Designing a minibinder against a MarR family regulator

The target is a DNA-binding MarR family transcriptional regulator from the Terrabacteria group.

Target sequence: MAHPRWLDEEQQRTWRAYLAATRLVFERVERQMQSDSGMPQAYYEILVRLSEAPEHTLRMSLLATSSLSSRSRVSHAVARMEESGWIRRRSCPTDRRGQLAELTDEGMRVLREAAPGHATTVQEVLFDGLSPGQQAALLDVGEALVAHLSTGRTWPADDDSGSCPDDDAPGAEGCPDDSATG

Starting binder, the first template: SPFNYKKQMNLILSRAVLRYARKIVEEKGSLSPRERRRVRRMLRFLEKLARTYPVPNDPKIREVFNQIREVLAQ

Here is the predicted structure of the unmutated complex.
Amino acid sequence: MAHPRWLDEEQQRTWRAYLAATRLVFERVERQMQSDSGMPQAYYEILVRLSEAPEHTLRMSLLATSSLSSRSRVSHAVARMEESGWIRRRSCPTDRRGQLAELTDEGMRVLREAAPGHATTVQEVLFDGLSPGQQAALLDVGEALVAHLSTGRTWPADDDSGSCPDDDAPGAEGCPDDSATG
Amino acid sequence: SPFNYKKQMNLILSRAVLRYARKIVEEKGSLSPRERRRVRRMLRFLEKLARTYPVPNDPKIREVFNQIREVLAQ
């Protein structure tokens, strides 16, 4: 506790290269989405998830978990997107504590207009700069980090995931604590 | 969607769960009861996610689910 585990020289080089590379990639992707489509990358990702859902609708908890994001961060984004007319929120019919996010026709139109430029940008800023072997290594490293960081997160209980119409809990505030722990 | 985001994210998360479970078995020989319950909860969530969307029947996702089940059966 008194002595941090300082990075050694090789670790410092690796960390600095990773930080620089991710900053450059993320900056270009974010800049393109903002400049060409007027939205943050995070909003684009929410539109995609909703567009692939039945009736273009997901429970807010499922949207957050499947995005590897917090409920508060997703809730904030959805509120902004609702102000733009891209998403509509409403109460779950069987659980007043549950909220649904529904993609609107305007949100779908915005998504369809944004998708080609986003795909082109990702190709140019990431994949065009990597050999096939580097792309495979990136996938392996990415999956390893996701495994390391995401399996310590809270995973929803079976009865909470994806089933707003099947949600039959009579006391809506009775989500006991353990939906947050895997 | 031309990105197939839900399928790709399910595959990434499923492989993450498999890697997590396999690492524990490699280091300790088996999953503890708590670890087993956690892996089982993660798998059930991913199975529901796949069913909630009409995700194309992807043999890679099914294979990863089966491999997770095999680790759980140990």

Every structure and binding outcome here comes from computation, and nothing has been measured.

Does Ala16Thr in the binder improve or worsen predicted binding? It worsens it greatly. Ala16, in the binder's first helix, rests against target Val146 and Ala147, and with threonine the candidate cannot be placed reliably. A larger, branched side chain may not fit where the two helices meet.

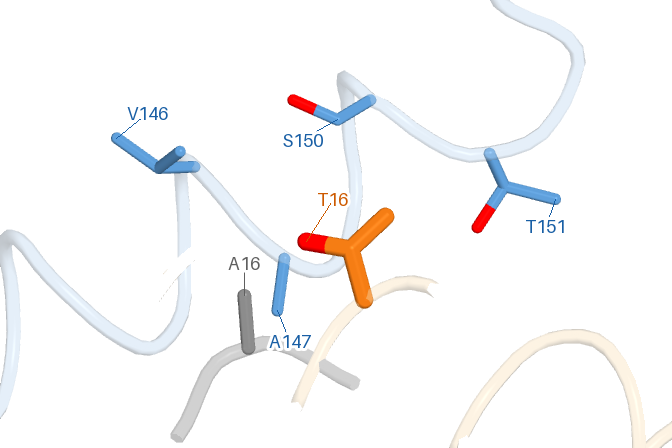
Ala16Thr, with the old side chain in gray, the new in orange, and target Val146, Ala147, Ser150 and Thr151 in blue. These views use one predicted model apiece and draw its polar contacts as dashes; a bond that most other predictions lack is treated as absent in the text.

Does Tyr20Phe + Tyr53Glu leave predicted binding unchanged? No, it falls sharply. In the template, Tyr20 in the first helix touches target Thr151, while loop residue Tyr53 lies against target Ala53 and Pro54. The candidate has no dependable bound arrangement. Either losing a hydroxyl at 20 or trading a ring for a charge at 53 could be responsible.

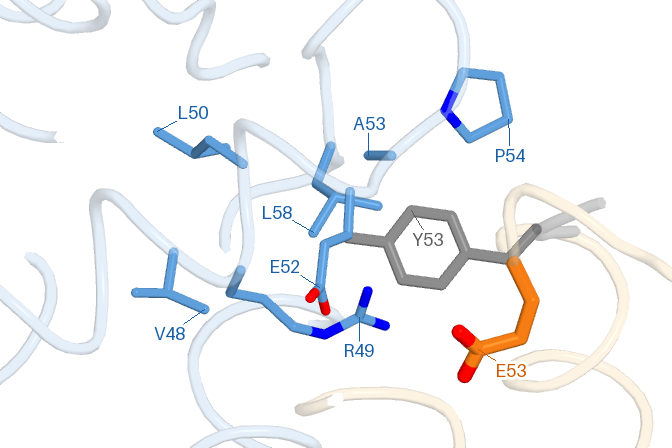
Tyr53Glu beside target Arg49, Glu52, Ala53, Pro54 and Leu58.

If we introduce Arg15His, does predicted binding go down? Yes, a long way. Arg15 reaches from the binder's first helix to form a salt bridge with target Glu143, and with histidine the complex becomes uncertain. Shorter and mostly uncharged, histidine is probably a poor partner for that acid.

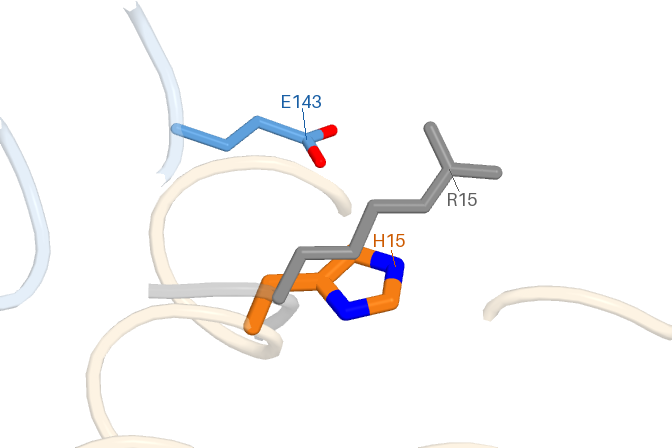
Arg15His beside target Glu143.

Is Leu13Ile + Met42Val expected to help or hurt binding? It hurts considerably. The binder's Leu13 only grazes target Val146, whereas Met42, in its second helix, lies against target Thr151 and Trp155. No convincing complex emerges after the change. Both new residues branch close to the backbone, which helices tend to disfavor, but their effects cannot be separated.

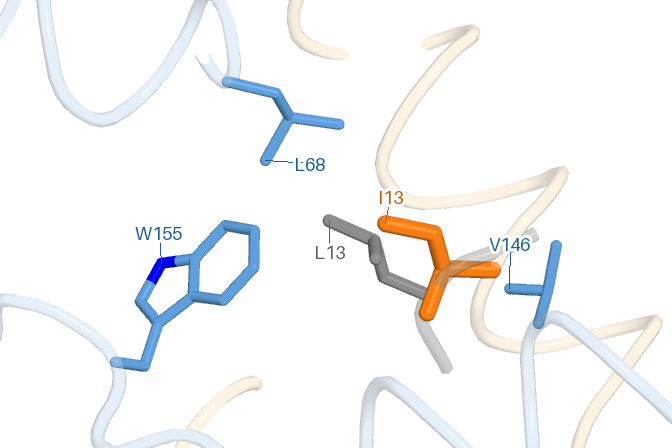
Leu13Ile among target Leu68, Val146 and Trp155.

Does predicted binding stay the same with Met42Leu + Tyr53Glu? No, it goes down. The substitutions replace side chains that meet target Thr151 and Trp155 at one site and Ala53 and Pro54 at the other, and the new contacts cannot be read with confidence. Tyr53Glu has now appeared in two unfavorable pairs, which makes it suspect without isolating it.

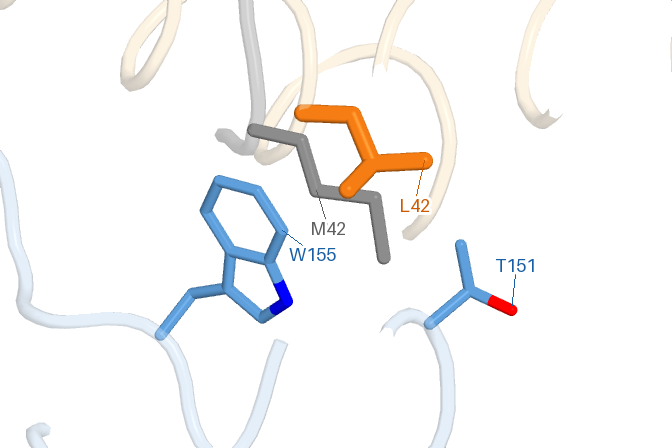
Met42Leu overlaid on the template's pose, with target Thr151 and Trp155.

Does Ser14Ala + Met42Gln improve or worsen modelled binding? It improves it, and both substitutions enter the template. Gln42 keeps methionine's contacts with target Thr151 and Trp155 and adds a hydrogen bond to the Thr151 backbone. Binder Tyr53 also picks up target Leu58. Glutamine plausibly suits this loop by combining a long reach with a polar tip. Binder position 14 makes no lasting contact before or after, but alanine may steady the helix, so neither substitution gets sole credit.

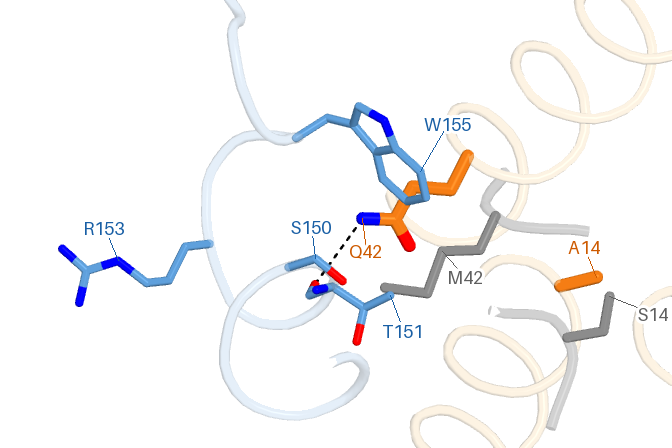
Ser14Ala + Met42Gln, with target Ser150, Thr151, Arg153 and Trp155.

With Ser1Lys + Thr52Phe, does predicted binding drop? Yes, steeply. The template's Ser1 hydrogen-bonds to target Glu52, and its Thr52, in the second helix, touches target Leu62. The candidate finds no reliable placement. Lysine might disturb the terminal hydrogen bond despite its attractive charge, or phenylalanine might crowd the leucine.

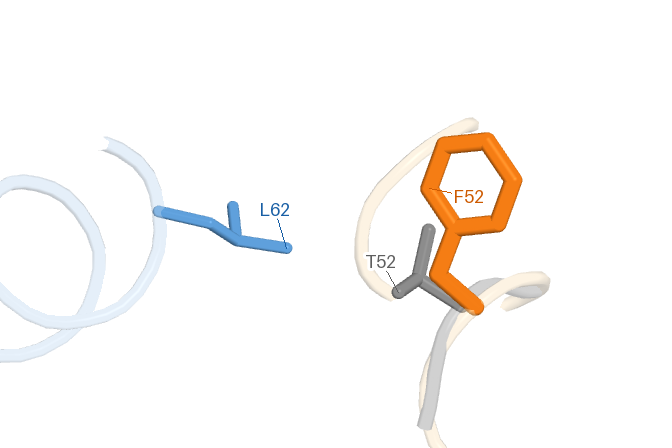
Thr52Phe overlaid on the template's pose, beside target Leu62.

Does Ile12Val leave computed binding where it was? No, it weakens. At this position in the binder's first helix, both residues contact target Val146. Elsewhere, binder Arg19 gains contact with target Glu143, while binder Gln42 stops packing against target Thr151. Removing one carbon may shift how this template sits.

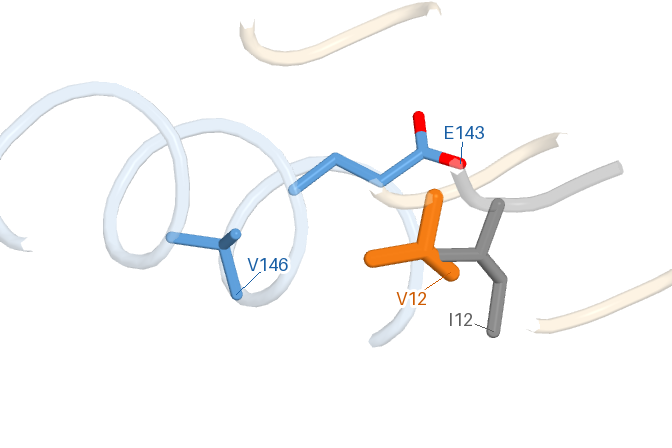
Ile12Val beside target Glu143 and Val146.

If we make Arg19Phe + Tyr20Phe, is binding expected to fall? Yes, by a wide margin. Binder Arg19 forms a salt bridge with target Asp140 and lies along Ala144 and Ala147, while binder Tyr20 meets target Thr151 and Gly152. The candidate's position on the target is unresolved. Phenylalanine supplies neither the charge nor the hydroxyl, and either loss could matter.

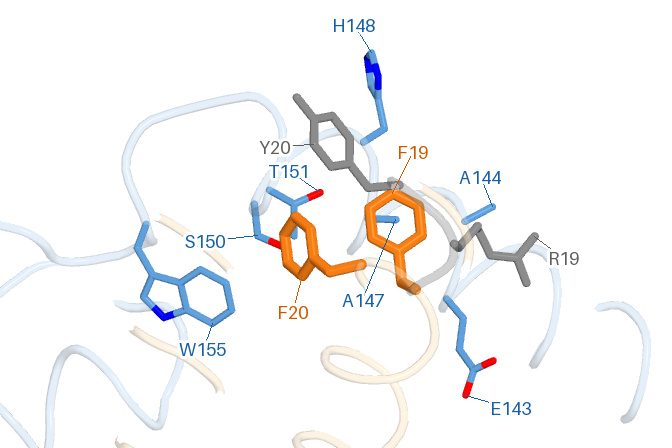
Arg19Phe + Tyr20Phe overlaid on the template's pose, with target Glu143, Ala144, Ala147 and Thr151.

Is predicted binding better or worse with Asn4Tyr + Leu13Lys? It is much worse. Asn4, in the binder's opening loop, makes a backbone hydrogen bond to target Glu52, and in this template Leu13 nestles against target Leu68 and Trp155. The candidate yields no trustworthy complex. A charge among those nonpolar side chains is a likely cost, though the bulky tyrosine may contribute.

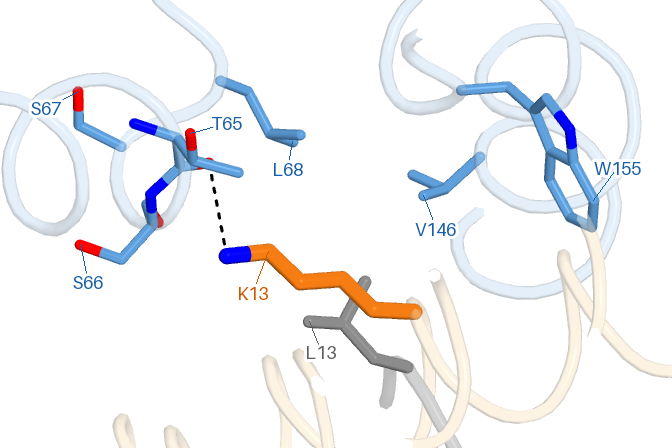
Leu13Lys among target Ser66, Leu68, Val146 and Trp155.

Is Arg19Gly + Tyr20Arg neutral for predicted binding? No, binding declines. Gly19 keeps none of arginine's hold on target Asp140, Ala144 and Ala147. Arg20 still touches target Thr151 but no longer Gly152, and binder Gln42 loses its packing against Thr151. The missing salt bridge and glycine's flexibility within a helix are both plausible causes.

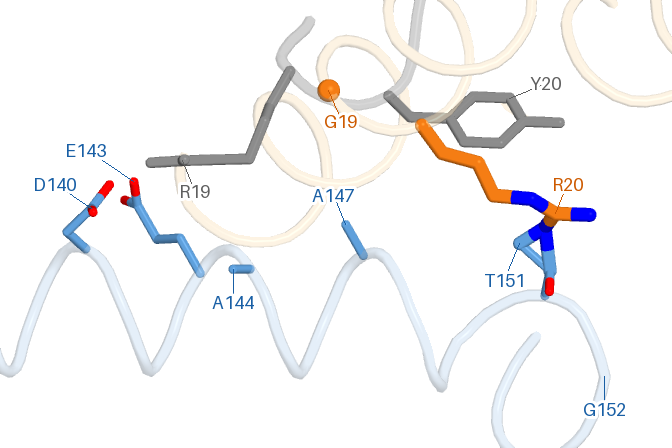
Arg19Gly + Tyr20Arg, with target Asp140, Ala144, Ala147, Thr151 and Gly152.

Does introducing Pro2Phe lower modelled binding? Yes, drastically. Binder Pro2 has no persistent contact with the target, yet with phenylalanine the bound arrangement becomes doubtful. The contacts do not explain this, although proline's rigidity may help shape the opening loop.

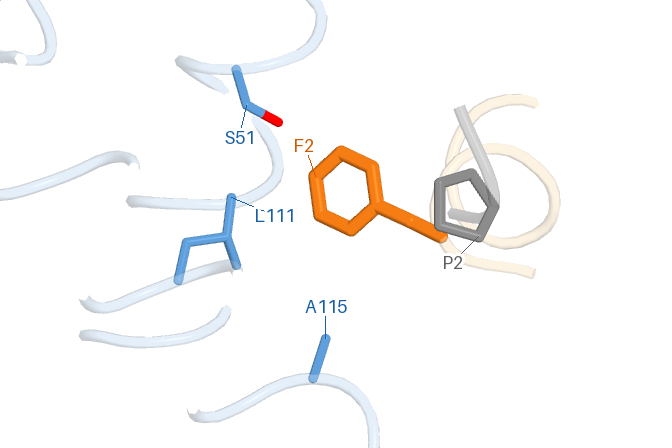
Pro2Phe, with target Ser51, Leu111 and Ala115.

Does Phe3Met + Arg38Gln strengthen or weaken predicted binding? It weakens it severely. The binder's Phe3 sits against a nonpolar patch of target Val48, Leu111 and Ala115, and its Arg38, in the second helix, hydrogen-bonds to the backbone of target Gly152. The candidate cannot be positioned with confidence. Losing the ring or shortening the hydrogen-bond donor could each account for that.

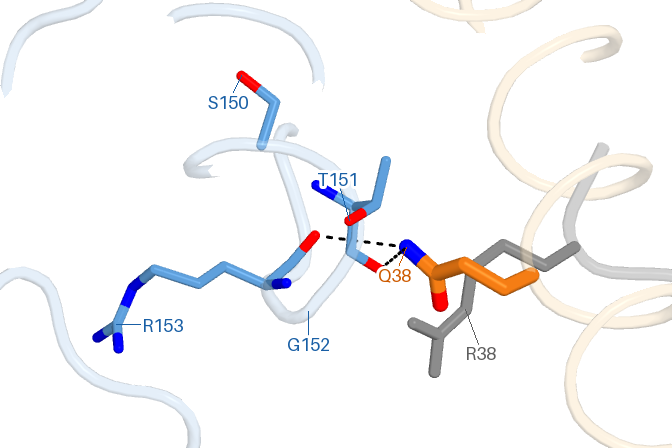
Arg38Gln beside target Ser150, Thr151, Gly152 and Arg153.

Does Lys6Gly leave predicted binding unchanged? No, it goes up, and Gly6 joins the template. Near the start of the binder's first helix, glycine gives up lysine's packing against target Glu52 but keeps the backbone hydrogen bond to it. Binder Tyr5 gains a hydrogen bond to the backbone of target Ser66, and binder Tyr53 now touches target Arg49 and bonds to its backbone. In exchange, binder Val17 and Tyr53 lose target Trp155 and Leu58, respectively. Removing the side chain may let this end settle into a better fit.

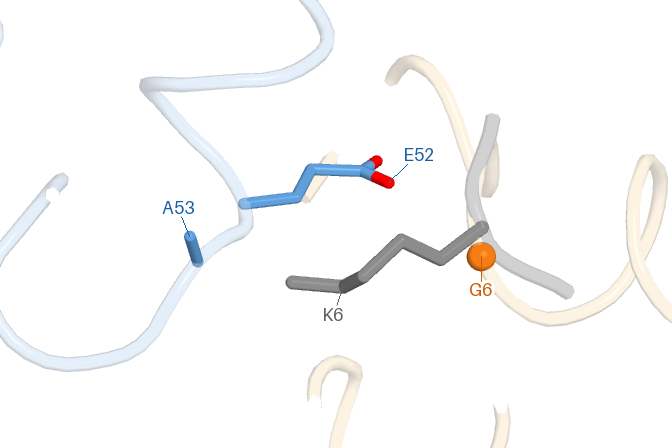
Lys6Gly beside target Glu52 and Ala53.

If we introduce Ile12Val + Ser30His, does predicted binding go down? No, it rises, and both substitutions are kept. Where Ile12 pressed against target Val146, Val12 only brushes Val146 and Glu143. Position 30, in a binder loop, has no lasting target contact with either side chain, while binder Arg41 gains contact with target Asp158. These contacts do not clearly explain the gain. Since Ile12Val alone is unfavorable in the earlier template, the difference may come from His30, from Gly6 now being present, or from the combination.

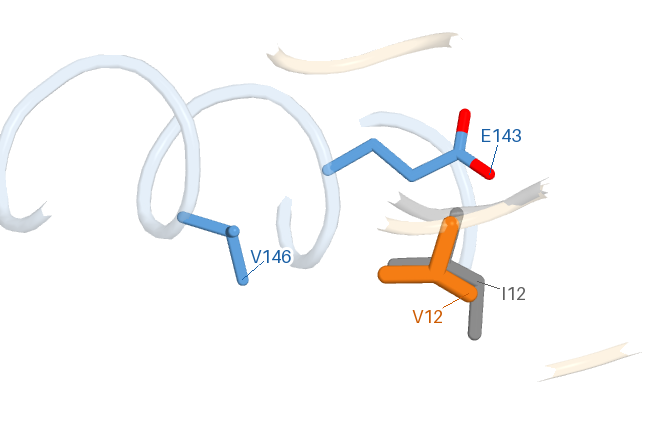
Ile12Val with target Glu143 and Val146.

The best design overall carries Lys6Gly + Ile12Val + Ser14Ala + Ser30His + Met42Gln. Its interface is confidently modelled, and it is predicted to bind far better than the starting binder.

Final sequence: SPFNYGKQMNLVLARAVLRYARKIVEEKGHLSPRERRRVRRQLRFLEKLARTYPVPNDPKIREVFNQIREVLAQ

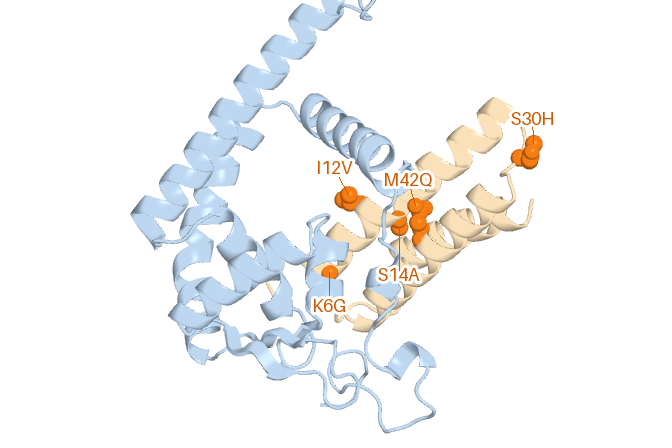
The whole final complex, with the target in pale blue, the binder in pale orange and the side chains that differ from the start as orange spheres.

Along the target helix that includes Asp140 to Ala147, the predictions favor long, positive side chains around a small one. Binder Arg15 and Arg19 pair with target Glu143 and Asp140, while binder Ala16 fits against target Val146 and Ala147.

Around target Thr151 to Pro156, they favor packing combined with hydrogen bonds to the backbone. The binder's Leu13 and Phe45 offer nonpolar surfaces to target Trp155, its Tyr20 covers target Thr151 and Gly152, and its long, polar Arg38, Arg41 and Gln42 reach the loop's backbone.

Around target Glu52, they favor hydrogen bonds from binder Ser1 and the backbone of binder positions 4 to 6, with proline at 2 and glycine at 6. Aromatic binder residues complete this site, with Phe3 on the nonpolar patch and Tyr5 and Tyr53 engaging target Arg49.

The clearest things to avoid in the binder are threonine at 16, histidine at 15 and phenylalanine at 2, each predicted to be very costly alone. Charges at 13 or 53, or losing Arg19 or Tyr20, also look unfavorable, though only as parts of pairs. Valine at 12 depends on its company and is best judged in the template that will carry it.